Substitutions in a minibinder against a CopY family transcriptional regulator

The target surface covered by this binder centered on a helix bearing threonines, hydrophobic side chains and charged residues. It extended over the loop leading into that helix, a stretch near the N terminus and an arginine in a later loop. The target was a CopY family transcriptional regulator from Actinomycetes, and the binder was a helical miniprotein of 63 residues. Every structure and every effect on binding described here was computed, and none was measured.

Target sequence: MRPFGELEAEIMRVVWQSEEPLTARSLTDRLAEQRPLAVTTVMTITERLREKGWLTRAKDGRSFRYSAARSADDYTADLMSRALEASTDPANALARFAGRLSSQEAAALREALNQSPPDSAATDRR

Starting binder sequence: SKEAIEALYKQHERNFVKDGIEMDKRVEELGKIDPDAADELADAIIQSYLKGFRALEELDEAQ

A model of the two together, with the target as the first chain:
Amino acid sequence: MRPFGELEAEIMRVVWQSEEPLTARSLTDRLAEQRPLAVTTVMTITERLREKGWLTRAKDGRSFRYSAARSADDYTADLMSRALEASTDPANALARFAGRLSSQEAAALREALNQSPPDSAATDRR
Amino acid sequence: SKEAIEALYKQHERNFVKDGIEMDKRVEELGKIDPDAADELADAIIQSYLKGFRALEELDEAQ
Repeated sequence: MRPFGELEAEIMRVVWQSEEPLTARSLTDRLAEQRPLAVTTVMTITERLREKGWLTRAKDGRSFRYSAARSADDYTADLMSRALEASTDPANALARFAGRLSSQEAAALREALNQSPPDSAATDRR
Repeated sequence: SKEAIEALYKQHERNFVKDGIEMDKRVEELGKIDPDAADELADAIIQSYLKGFRALEELDEAQ
């Protein structure tokens, strides 16, 4: 997966932070706090994100309302997976990453790993 | 090159952001007269920009 372009990332940040579906105009208004953007520009990138599976839309009168189809955590996980795939030594990279975790993060990771044993597990796949 | 493709993406994005403000005004003004024609104009603008992005994606995949 290719990382988001600048405008794609800005739009997804706004959508992920929103508690409600947004029109392209609402997105444009929120993004305008940083720079002016045309509604058609925002609609173009929003439709591109929908085609990529990151947004869903529902019709509301003449306009569409958009909400996230995939979470920010899903995006972060996709990027982490790509970084590991690019590594010449994934095991060492993981060890260094694990060494940087807070106690809370380490506990969360241990819990996640206990729930999802790998194919290399010698005991039970569950 | 990867850097050349990225520069083209950024230039395409800058161009449609700049042009879009003027086109948005035209769509809004048309919408006051003929809302269906304004919707058609907006869609044409969007499809034109999507074509540009798809072309850049095809070029990127060729690398």

Each step made one substitution in the working design, meaning the best binder up to that point, and was judged against it. The starting binder could not be placed on the target with confidence, so it offered no reliable contacts to reason from.

The first step introduced G20P in the binder's first helix, and the result was a decline in predicted binding. Neither version had a trustworthy position on the target. Proline lacks the backbone amide hydrogen that a helix uses for hydrogen bonding, so a disturbed helix was a plausible cause.

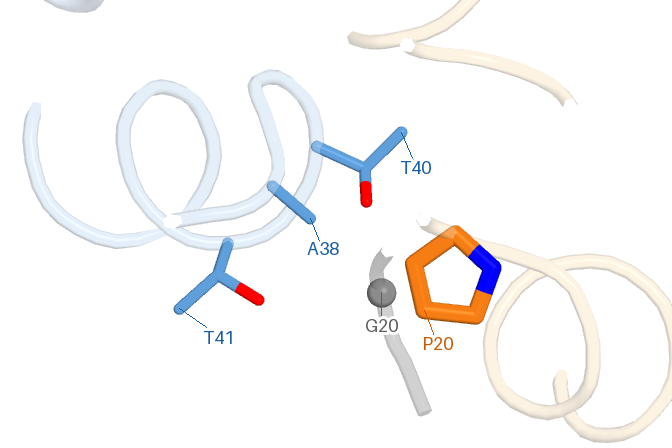
G20P is shown with the old residue in gray, the new one in orange, and target residues A38, T40 and T41 in blue. In every panel, a dashed line is a polar contact in that particular model; a bond that most other predictions lack is treated as absent in the text.

The binding prediction for G20I, at the same position, was a loss. Again the placement was too uncertain for contacts to explain it. Isoleucine fits a helix more readily than proline, so the two results together hinted that this position had little room for a larger residue. Glycine stayed.

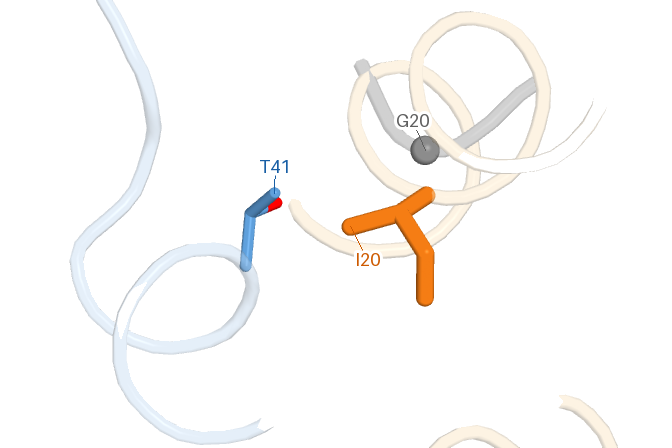
G20I is shown near target T41, with the old binder laid onto the new pose.

Once E57Q was introduced in the binder's second helix, the predicted interaction remained about as it was. Glutamine removed the negative charge while keeping nearly the same length and shape. The complex was still poorly defined, and the substitution was not kept.

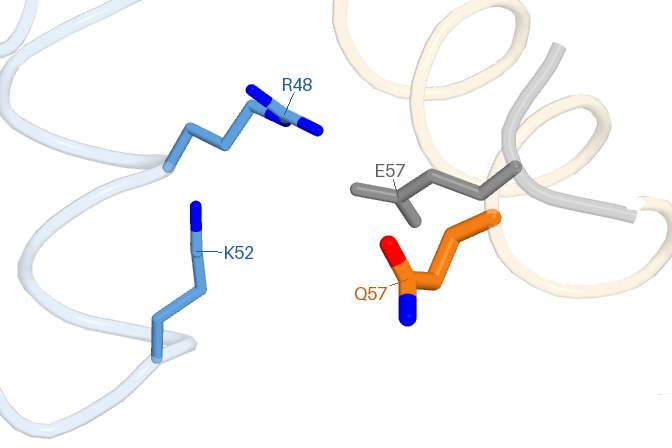
E57Q is shown with target residues R48 and K52.

For D39E, early in the second helix, the computed effect on binding was neutral. This substitution kept the negative charge and lengthened the side chain by one methylene group. The extra reach did not give the binder a dependable placement, and the starting sequence remained the working design.

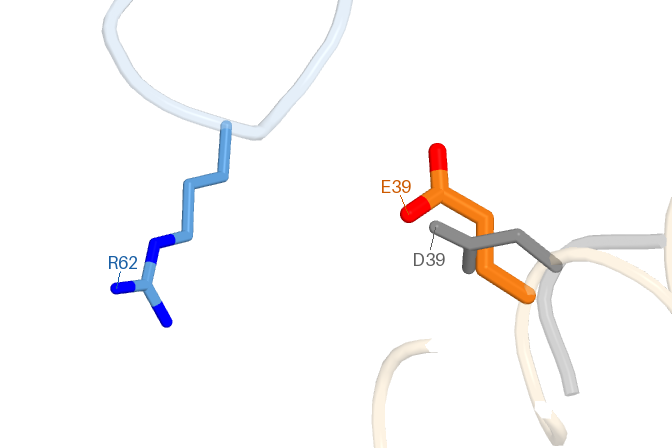
D39E is shown beside target R62.

With E57Y, predicted binding weakened relative to the working design. A flexible acid had become a bulky, neutral aromatic, and there were no reliable contacts to compare. Because neutral glutamine had been tolerated here, the size or shape of the ring seemed a likelier cause than the lost charge.

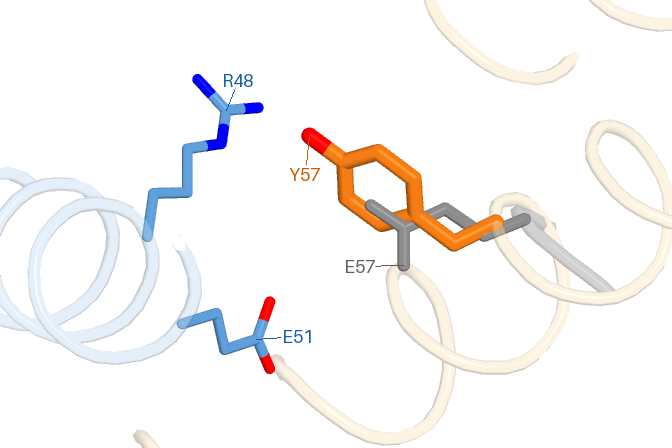
E57Y is shown with target R48 and E51, with the old binder overlaid on the new pose.

Introducing F16K in the first helix brought a decline in modelled binding. Neither version settled convincingly on the target, leaving only general chemistry as a guide. A charged lysine is costly to bury, so the result suggested that this position needed a nonpolar side chain, whether for the binder's own fold or for the interface.

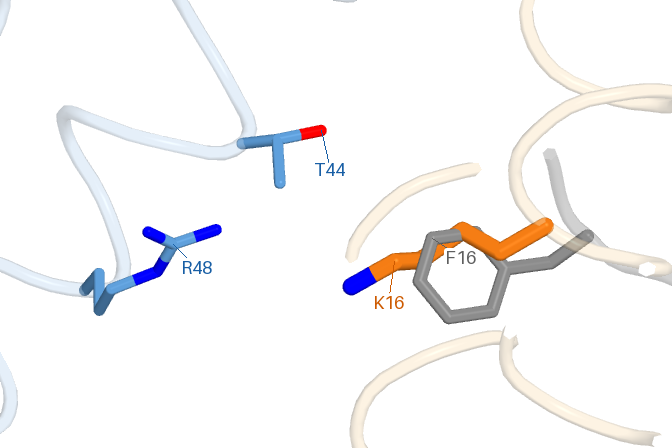
F16K is shown with target T44 and R48, with the old binder superimposed on the new pose.

The prediction for E57D was a large gain in binding. The binder now took up a well-defined position, in which its D57 formed a salt bridge with target R48. Charge alone could not account for this, since glutamate carried the same charge. Aspartate is one methylene shorter, and it may have held its carboxylate at a better distance from the arginine, in a space that suited the longer glutamate, glutamine and tyrosine less well. E57D entered the working design.

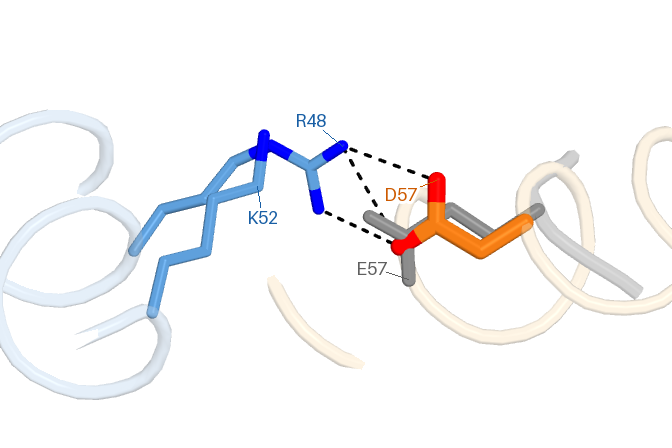
E57D is shown with target residues R48 and K52.

Once A42Q was introduced in the second helix, the modelled interaction strengthened. The alanine had only grazed target T40, whereas glutamine lay against both T40 and M43. A longer side chain with a polar tip plausibly suited a patch where a threonine hydroxyl sat beside a methionine, although this step could not separate length from polarity. A42Q was carried forward with E57D.

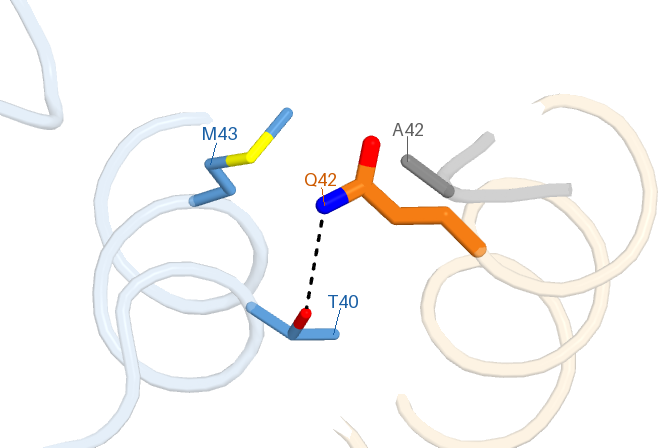
A42Q is shown with target residues T40 and M43.

For Y49H, also in the second helix, there was no appreciable effect on predicted binding. The tyrosine had rested against target T44, which the smaller histidine scarcely reached. Elsewhere, binder E13 gained contact with target L7, so the loss and the gain may have offset each other. The working design kept Y49.

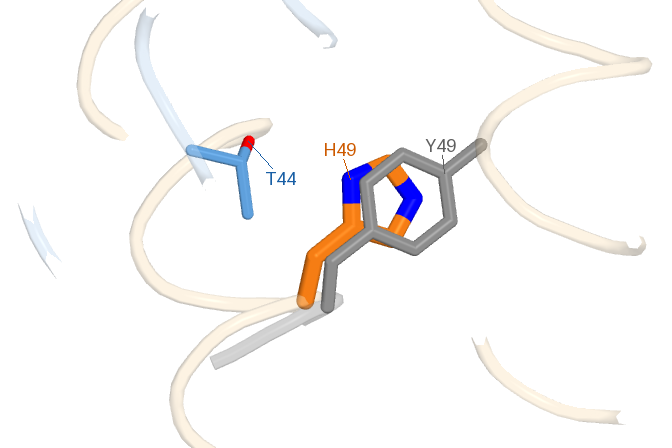
Y49H is shown next to target T44.

With D24V in the first helix, predicted binding fell far below that of the working design. Binder D24 had nestled against target A38 and V39, hydrogen bonding to the backbone of V39 and T40 and to the T40 side chain. These residues lay at the start of a target helix, where exposed backbone amides welcome an oxygen acceptor. Valine's side chain offered none, which probably explained why the variant could no longer be placed reliably.

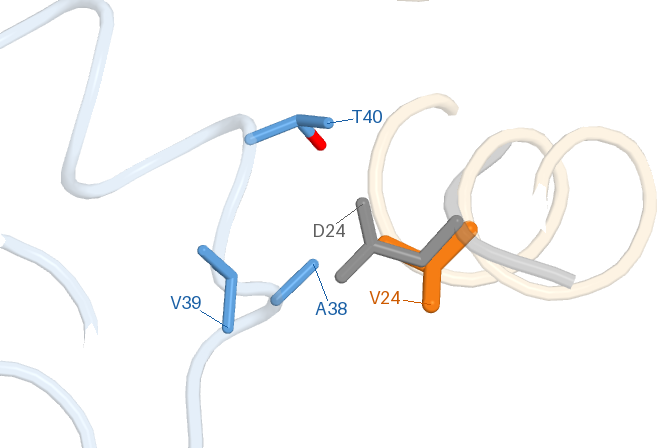
D24V is shown with target residues A38, V39 and T40.

Introducing F16L produced an improvement in computed binding. The phenylalanine had made a backbone hydrogen bond to target T41 and had packed against T41 and I45. Leucine preserved all of this and also reached T44, although binder I21 lost its contact with target A38. Taken with the lysine result, this suggested a hydrophobic site where a branched aliphatic side chain fitted better than a flat ring. F16L joined A42Q and E57D in the working design.

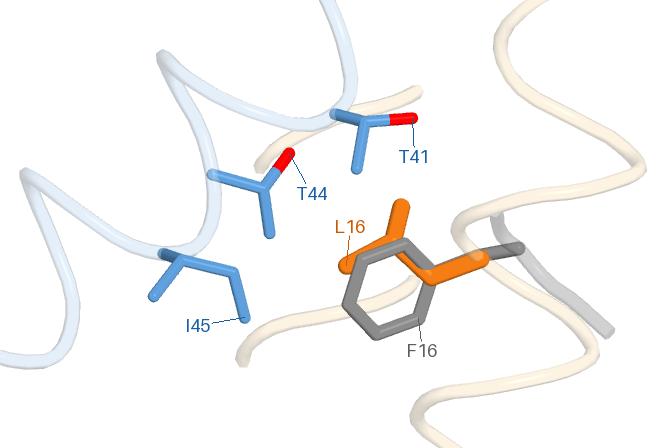
F16L is shown with target residues T41, T44 and I45.

The binding prediction for Q42S was essentially no change. In the current working design, binder Q42 hydrogen bonded to target T40 and leaned on M43. Serine only brushed M43, while binder M23 gained contact with T40 and may have compensated. Glutamine's length was therefore not essential. Polarity might have set both residues apart from alanine, but the contacts did not establish that. Q42 was retained.

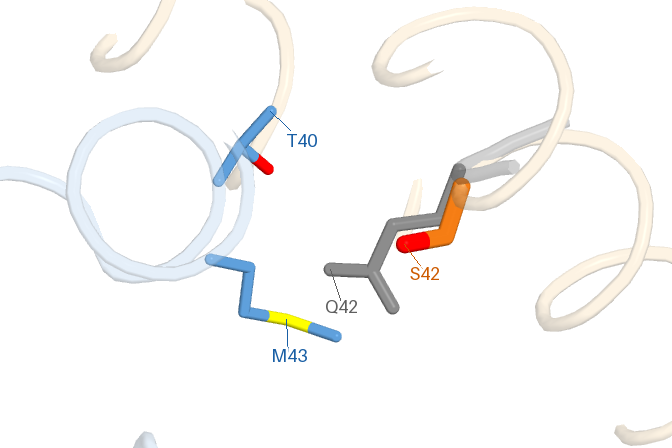
Q42S is shown with target residues T40 and M43.

Once D24P was introduced, the predicted interaction weakened sharply. The aspartate's hydrogen bonds disappeared, and proline made only glancing contact with target A38 and T40. The damage extended to the binder's second helix, where Q42 lost its hydrogen bond to target T40 and binder I45 lost its packing against the same residue. Like valine, proline had no side-chain acceptor, and it may also have distorted the first helix.

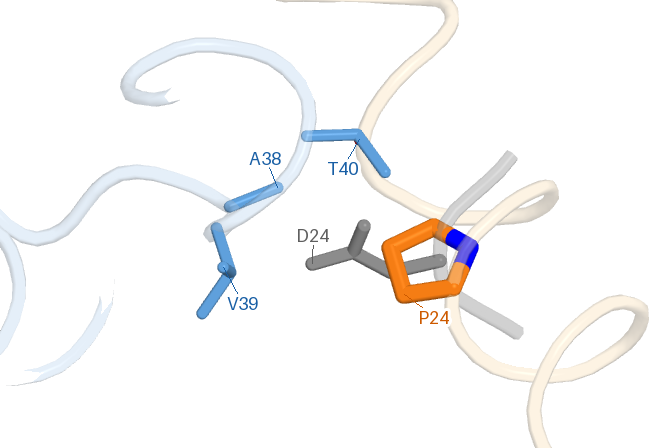
D24P is shown with target residues A38, V39 and T40.

For F53W in the second helix, the modelled effect on binding was neutral. Phenylalanine had sat against target I45 and R48, and the larger tryptophan added T44. Binder I46 gained contact with target E47, as did binder Y49 with target T44, but binder I45 lost target T40 and binder L50 lost target T44. The bigger ring appeared to redistribute the packing without improving it, and F53 stayed.

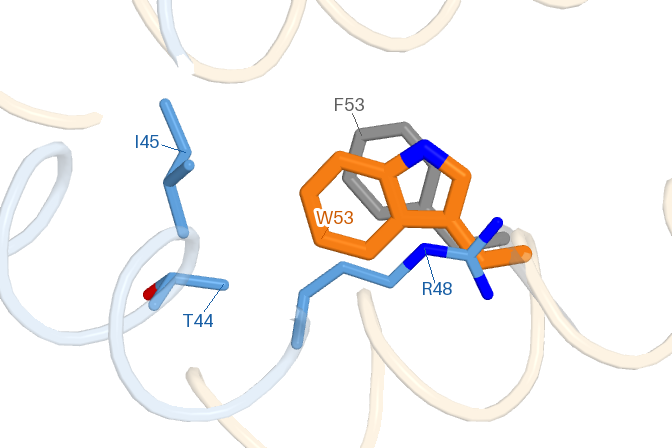
F53W is shown with target residues T44, I45 and R48.

With D24S, predicted binding was about level with the working design. Serine kept the hydrogen bonds to the backbone and side chain of target T40. It gave up the bond to the V39 backbone and the packing against A38 and V39, and binder I46 lost contact with target T44. Set beside valine and proline, serine suggested that an oxygen able to engage T40 mattered more than a negative charge. With no gain on offer, D24 remained.

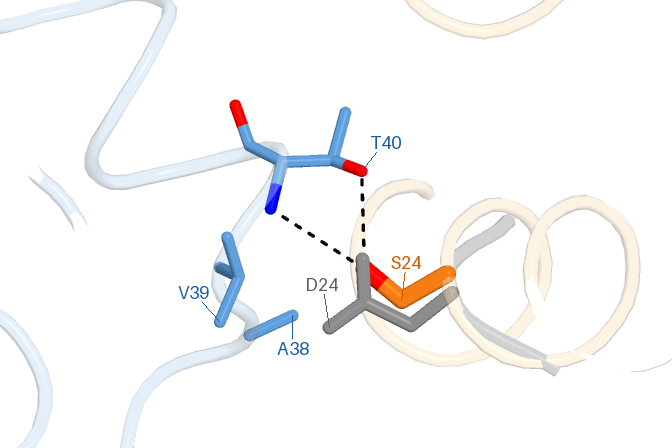
D24S is shown with target residues A38, V39 and T40.

Introducing D24Y led to a steep decline in predicted binding. Where aspartate had hydrogen bonded to target V39 and T40, the tyrosine variant had no dependable placement at all. Tyrosine carries a hydroxyl, as serine does, but at the far end of a large ring. It was probably too bulky to bring that oxygen to the start of the target helix, and it was not kept.

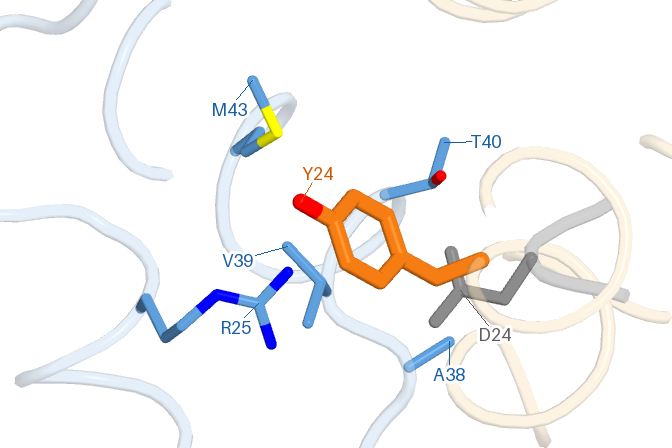
D24Y is shown with target R25, A38, V39, T40 and M43, with the variant laid onto the earlier design's pose.

The best design of the series was F16L+A42Q+E57D. Its predicted binding ranked far above that of the start, and its interface was modelled with confidence.

Final binder sequence: SKEAIEALYKQHERNLVKDGIEMDKRVEELGKIDPDAADELQDAIIQSYLKGFRALDELDEAQ

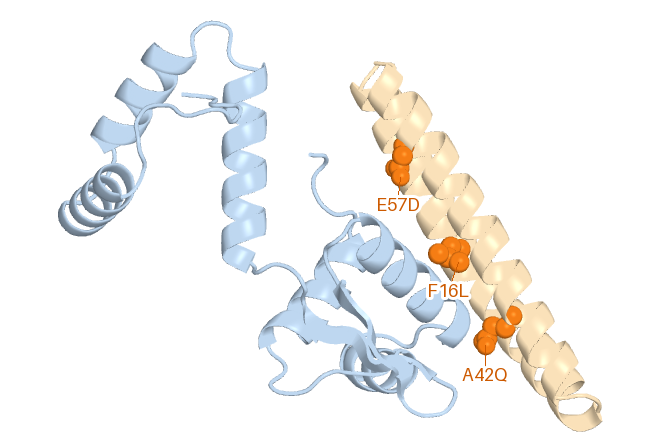
The whole final complex is shown with the target in pale blue, the binder in pale orange, and the side chains of F16L+A42Q+E57D as orange spheres.

The predictions favored a binder with short polar side chains at either end of the central target helix. At binder position 24, aspartate or serine hydrogen bonded to target T40 at the start of that helix. At position 57, aspartate paired with target R48 and did far better than the longer glutamate. Between them, the preferred residues were leucine at position 16, against target T41, T44 and I45, and glutamine at position 42, beside T40 and M43, where serine did about as well. Position 53 accepted phenylalanine or tryptophan against target I45 and R48, and position 49 accepted tyrosine or histidine.

Other contacts in the final model were not probed in a confidently placed binder. Binder I45, I46 and L50 lined the central target helix, while binder Y9, E13 and V17 met target R2, L7 and L37, respectively, although E13 also lay close to the like charge of target E6. Salt bridges linked binder E6 and D60 to target R2, binder D39 to target R62, and binder R54 to target E51.

The predictions weighed most heavily against valine, proline or tyrosine at binder position 24. In the poorly placed starting design, they also disfavored lysine at 16, tyrosine at 57, and proline or isoleucine in place of glycine at 20. Overall, they favored compact hydrogen-bonding and acidic side chains flanking a well-fitted hydrophobic middle.